The target is a 2Fe-2S iron-sulfur cluster-binding protein from Mycobacteriales.

Target sequence: MTADPTVGGATDGKVTIVFDREQLSVPRRQGETLLESARRAGMTPPFSCEAGNCGTCMAKLLEGTATMRVNDALDDDEVAEGYVLTCQAVPDCDSVTVSYDED

Starting minibinder: SLAKMRRLRELEAQLRRYRRLYAYLQRQKRQFQAIIRNNPPGSPPAIKARVNLARTLRMIRAIIELYQKILREYIRVANQ

This is the structural model for those sequences.
Amino acid sequence: MTADPTVGGATDGKVTIVFDREQLSVPRRQGETLLESARRAGMTPPFSCEAGNCGTCMAKLLEGTATMRVNDALDDDEVAEGYVLTCQAVPDCDSVTVSYDED
Amino acid sequence: SLAKMRRLRELEAQLRRYRRLYAYLQRQKRQFQAIIRNNPPGSPPAIKARVNLARTLRMIRAIIELYQKILREYIRVANQ
Repeated sequence: MTADPTVGGATDGKVTIVFDREQLSVPRRQGETLLESARRAGMTPPFSCEAGNCGTCMAKLLEGTATMRVNDALDDDEVAEGYVLTCQAVPDCDSVTVSYDED
Repeated sequence: SLAKMRRLRELEAQLRRYRRLYAYLQRQKRQFQAIIRNNPPGSPPAIKARVNLARTLRMIRAIIELYQKILREYIRVANQ
């Protein structure tokens, strides 16, 4: 009977992944980590232990925010600069951009 | 072949990424070591820096091992 604006999907989220100066985007999925989104996009993500303690999945958020399930590798200053463990980080917003190309 | 060259470029990109990450982690290591030297033993900053140093050292070792694996794979593919 009535259209629900939230059901209409007008604000579908997306995840954009940058690796080696290449960029791909995929539709955001609820609860999906940034690493899982990168795999769906067909990128060859850096190796990861997927436990949140080895740091090999480290990348930097250029746009948007994400929450890490576990962080045993990044210090508070790195998190403040926008670094995340992509094996643990789930976007908090509709649009997020993460780059594996940052120091 | 095109597939071979694409694979080599992917491996080169990974090698470049891990060289940068290694350099970053070495800088972090030096910073945490300095915090430990410049603060009383057992103080909160020194304790936190020791935890961060331990994680940084684990990450450096993991990067070295990964880099060697990627380099070995690069050489293998180049010789096909």

Every structure and outcome here was computed, not measured in an experiment.

The binder bearing p.Arg55Tyr/p.Ile70Leu was predicted to engage the target far less tightly than the starting design. Binder Arg55 had formed salt bridges with target Asp75 and Glu78, whereas binder Ile70 had no consistent partner. The variant could not be placed reliably. Losing the positive charge was the likelier cause, though neither replacement was tested alone.

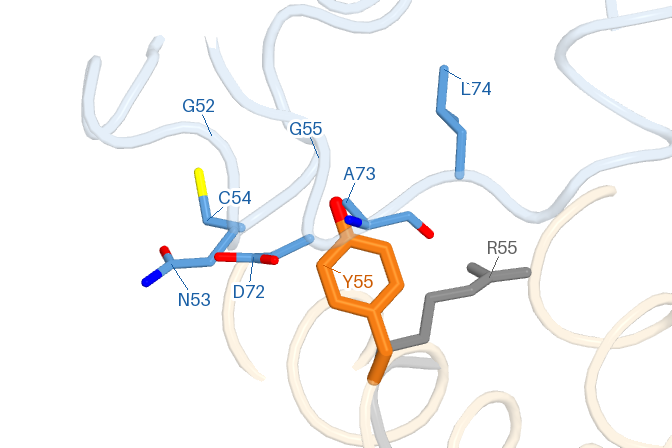
The p.Arg55Tyr replacement overlaid on the earlier pose, with the old side chain gray, the new one orange, and target residues including Asp72, Ala73 and Leu74 blue. In every panel, a dashed line is a polar contact in that particular model; the text goes by what most predictions agree on, which may be fewer bonds.

In the model, p.Glu10Lys/p.Arg58Phe performed far worse than the running best, still the starting design, and gave no dependable binding mode. Binder Glu10 and Arg58 had only grazed target Thr44 and Asp72, respectively, so their contacts did not explain the drop.

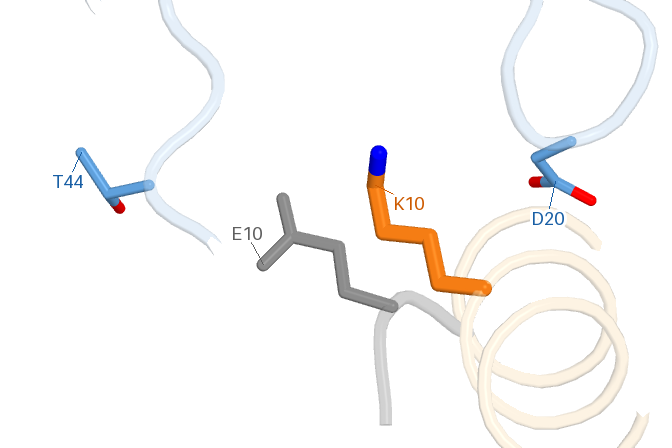
The p.Glu10Lys replacement with target Asp20 and Thr44.

For p.Tyr18Lys, the predicted effect on binding was strongly unfavorable. Binder Tyr18 had rested against target Pro46 and Thr56 and hydrogen-bonded to the backbone of Phe47. The new complex was uncertain, but a charged lysine probably suited this largely nonpolar patch poorly.

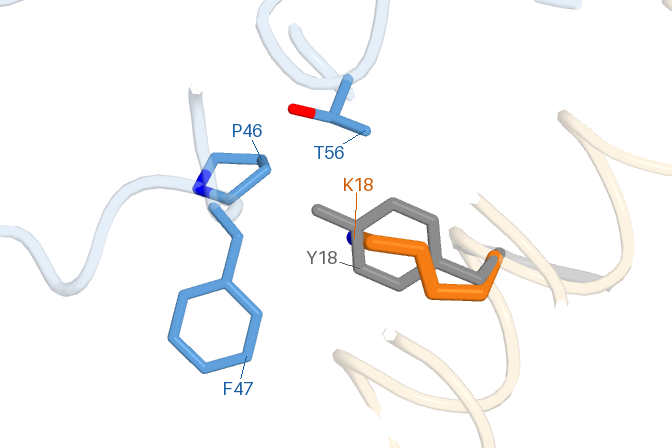
The p.Tyr18Lys replacement overlaid on the earlier pose, with target Pro46, Phe47 and Thr56.

With p.Arg16Ala, computed binding deteriorated versus the running best. Binder Arg16 had made a salt bridge with target Asp20. Alanine is short and uncharged, which may be why no convincing arrangement emerged.

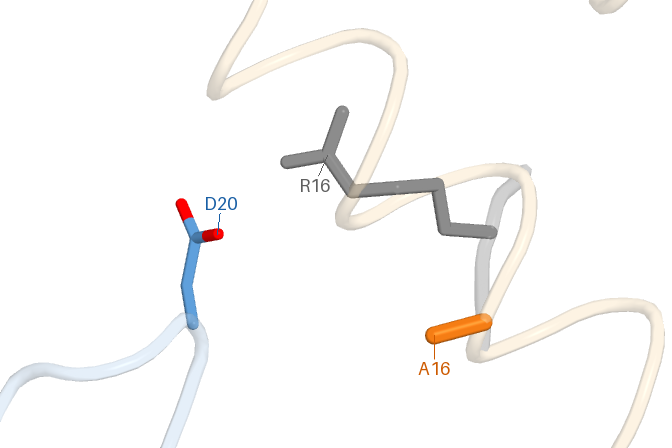
The p.Arg16Ala replacement with target Asp20.

Under p.Ala13Tyr, the modelled interface became much weaker. Binder Ala13 had nestled against target Phe19 and Asp20. A bulky ring presumably did not fit where a methyl group had, though the variant's placement was too uncertain to confirm a clash.

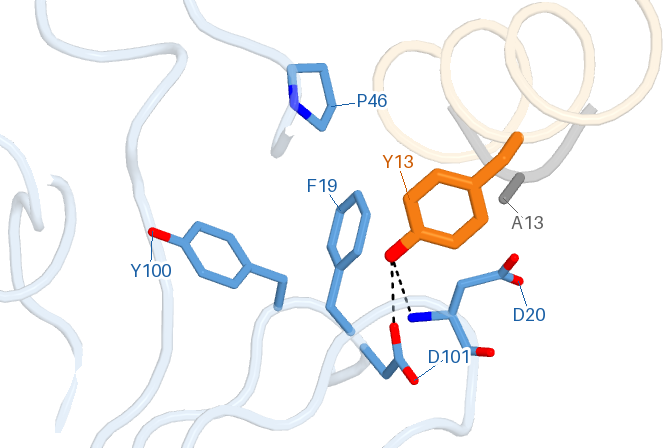
The p.Ala13Tyr replacement with target Phe19, Asp20, Pro46, Tyr100 and Asp101.

The binder bearing p.Gln28Arg was predicted to engage the target far more tightly than the running best. On the binder's first helix, Gln28 had just brushed target Glu78. The longer, positive arginine formed salt bridges with target Asp75 and Glu78, a plausible source of the gain, and binder Leu21 settled against target Met58. This variant became the running best.

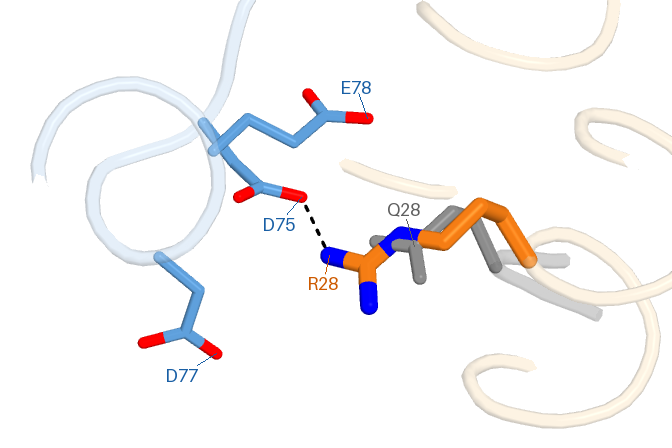
The p.Gln28Arg replacement with target Asp75, Asp77 and Glu78.

The p.Arg16Glu/p.Lys48Asn variant performed worse than the running best in the model. Binder position 16 traded its salt bridge with target Asp20 for a close pairing of negative charges, and binder position 48 lost its bridge to target Asp76. Either could have hurt, and both replacements were dropped.

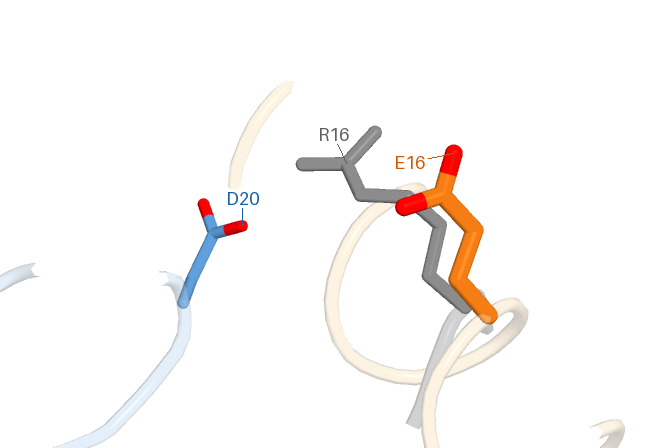
The p.Arg16Glu replacement with target Asp20.

For p.Arg17Lys, the binding prediction was favorable. Like the arginine, binder Lys17 lay against target Phe19 and Tyr100 and hydrogen-bonded to the Met58 backbone. It exchanged a backbone bond to target Thr56 for one to Tyr100 and added a salt bridge with Asp103. These gains apparently outweighed binder Leu21 leaving target Met58, and the replacement was carried forward.

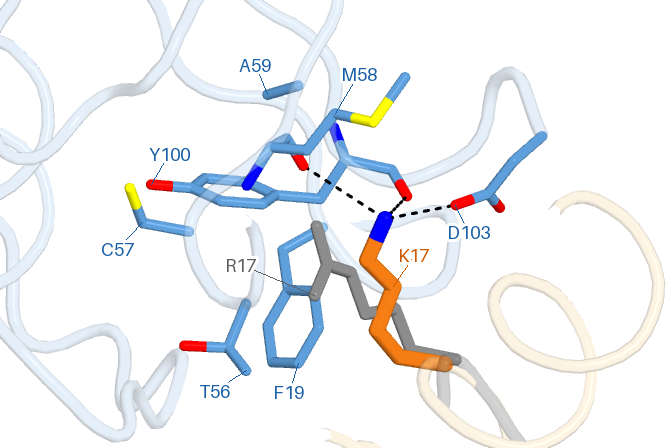
The p.Arg17Lys replacement with target Phe19, Thr56, Met58, Tyr100 and Asp103.

With p.Met59Arg/p.Ile63Val, computed binding improved over the running best. On the binder's second helix, Met59 had leaned on target Cys54, Gly55 and Ala73. Arginine stayed against Ala73, hydrogen-bonded to its backbone and formed a salt bridge with target Glu78. Binder Val63 scarcely reached target Thr56, where isoleucine had packed, and binder Arg20 lost its bridge to target Asp103. The new charge pairing may have helped, but the replacements were only tested together. Both were kept.

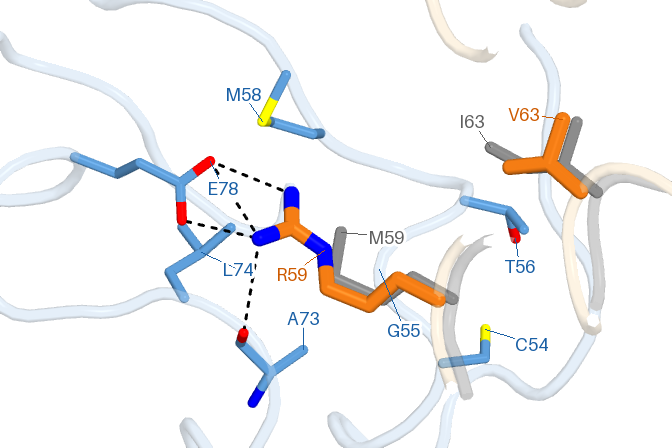
The p.Met59Arg/p.Ile63Val replacements with target Cys54, Gly55, Thr56, Ala73 and Glu78.

Under p.Tyr18Leu, the modelled interface became stronger. Binder Leu18 held on to target Pro46 but gave up tyrosine's contacts with Phe47 and Thr56, including its hydrogen bonds. Nearby, binder Gln14 came to rest on target Pro46 and binder Leu21 on target Thr56. Given the earlier lysine result, nonpolar packing seemed to matter more here than hydrogen bonding, and the smaller leucine may have let its neighbors close in. It joined the running best.

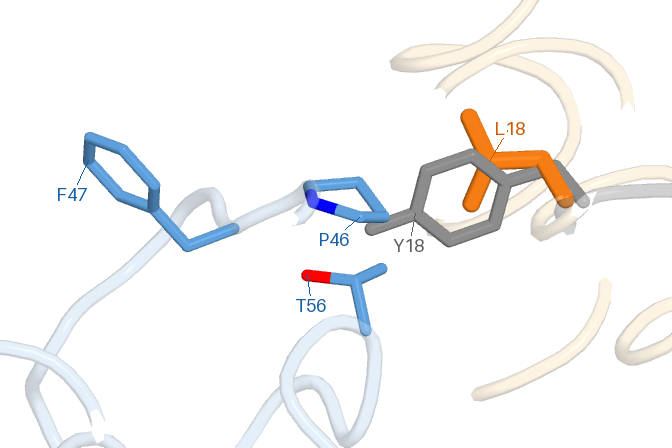
The p.Tyr18Leu replacement with target Pro46, Phe47 and Thr56.

The binder bearing p.Asn52Arg was expected to engage the target about as tightly as the running best. Binder Asn52 had skimmed target Asp75, while arginine packed against it and formed salt bridges with Asp76 and Asp77. Binder Arg28 and Arg55 also gained bridges. The contacts did not explain the flat result, and the replacement was not kept.

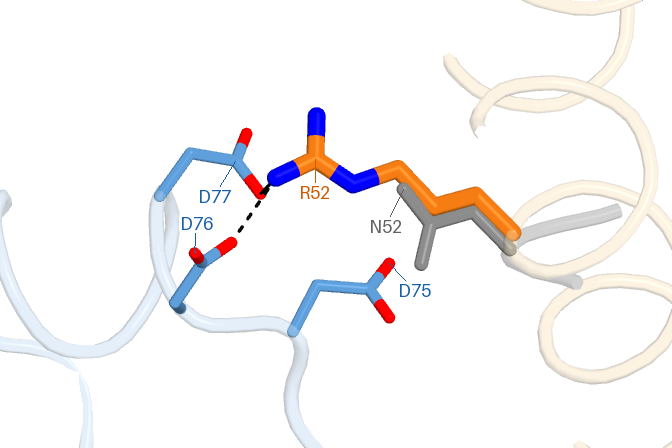
The p.Asn52Arg replacement with target Asp75, Asp76 and Asp77.

In the model, the reversion p.Lys17Arg performed on par with the running best. This time, binder Arg17 matched lysine's bonds to the target's Met58 and Tyr100 backbones and its salt bridge with Asp103. That suggested lysine's earlier advantage lay in making those contacts, which either residue could now do. Lysine stayed.

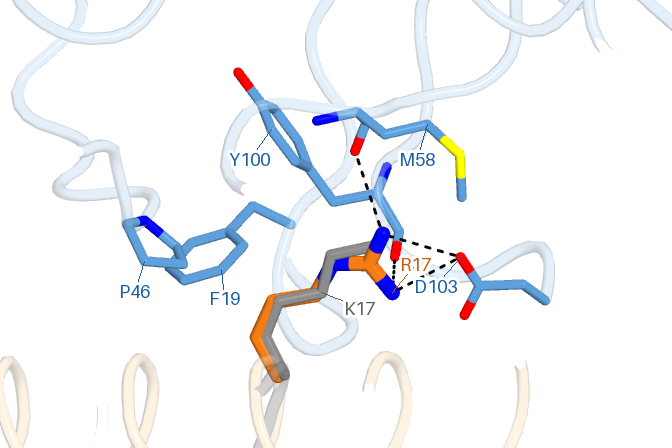
The p.Lys17Arg replacement with target Phe19, Pro46, Met58, Tyr100 and Asp103.

For p.Asn52Lys, the predicted effect on binding was neutral. Binder Lys52 lay against target Asp75 and paired with Asp77, yet the extra charge again brought no clear benefit. Perhaps the binder's existing arginines already served this acidic stretch well enough. Asparagine was retained.

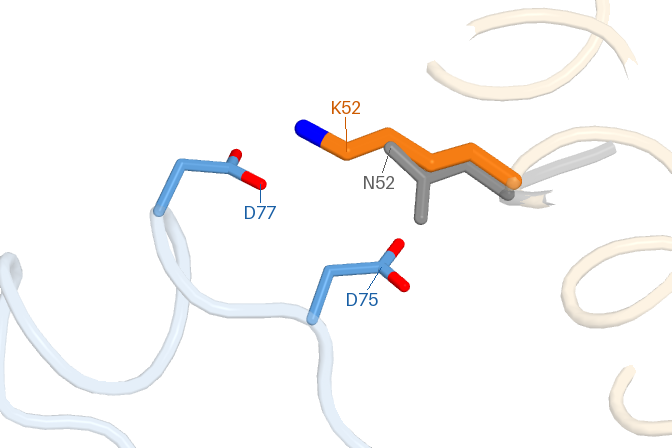
The p.Asn52Lys replacement with target Asp75 and Asp77.

With p.Lys17Met, computed binding fell below that of the running best. Methionine packed against target Phe19 and Pro46 but lost lysine's backbone hydrogen bonds and its salt bridge to target Asp103. Binder Leu21 also lost its backbone bond to that aspartate. A long side chain was apparently not enough without a positive tip.

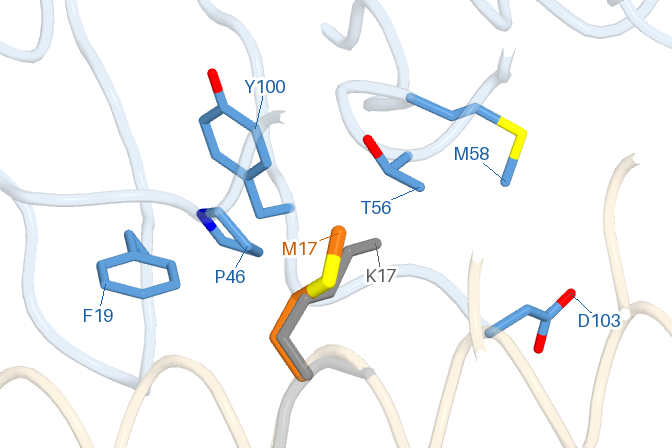
The p.Lys17Met replacement with target Phe19, Pro46, Met58, Tyr100 and Asp103.

Under p.Arg59Glu, the predicted interface became far weaker, with no trustworthy placement of the binder. Binder Arg59 had paired with target Glu78 and bonded to the Ala73 backbone, so reversing its charge probably turned attraction into repulsion.

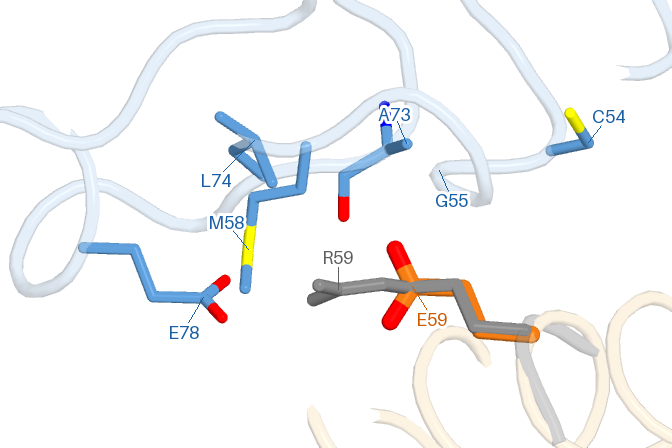
The p.Arg59Glu replacement overlaid on the earlier pose, with target Cys54, Met58, Ala73 and Glu78.

The binder bearing p.Arg20His was predicted to hold the target about as tightly as the running best. Binder Arg20 had bonded to the backbone of target Tyr100 and formed a salt bridge with Asp101, whereas histidine made only glancing contact with target Asp103. Those interactions therefore looked dispensable, although the running best kept its arginine.

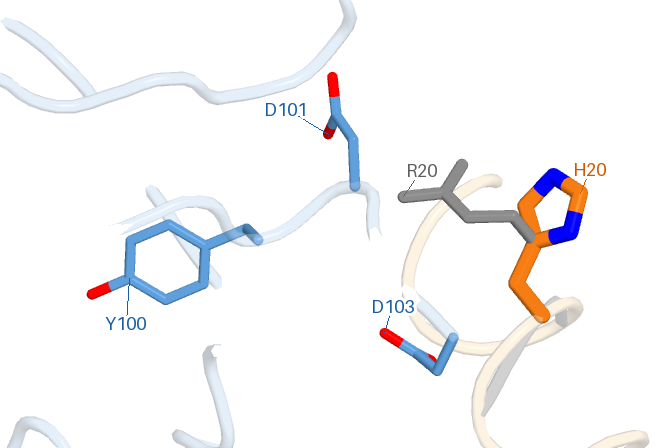
The p.Arg20His replacement with target Tyr100, Asp101 and Asp103.

The best design overall carried p.Arg17Lys/p.Tyr18Leu/p.Gln28Arg/p.Met59Arg/p.Ile63Val. It was predicted to bind far better than the start, with a confidently modelled interface.

Final sequence: SLAKMRRLRELEAQLRKLRRLYAYLQRRKRQFQAIIRNNPPGSPPAIKARVNLARTLRRIRAVIELYQKILREYIRVANQ

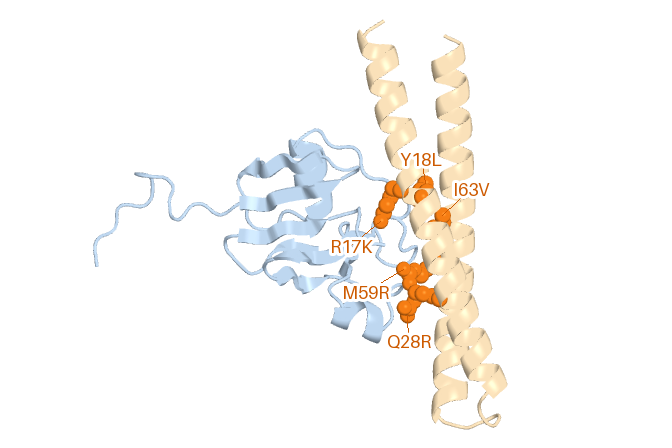
The whole final complex, with the target pale blue, the binder pale orange, and side chains that differ from the start as orange spheres.

The predictions favored a binder that met this target's acidic residues with well-placed positive charges: arginine at binder positions 28 and 59 for the region around target Asp75 and Glu78, binder Arg16 for target Asp20, and lysine or arginine at binder position 17 for target Asp103 and nearby backbone groups. Alongside these, they favored a small residue at binder position 13, against target Phe19, and a nonpolar leucine at 18, against target Pro46. Binder Leu21, Tyr24 and Leu66 supplied further packing but were never varied, and binder Arg55 seemed worth keeping, though it was only replaced as part of a pair.

The changes to avoid in the binder were bulk at 13, lysine at 18, loss of the positive charge at 16 or 17, and an acidic residue at 59. Salt bridges did not all count equally, since adding them at binder position 52 or removing one at 20 left predicted binding about the same.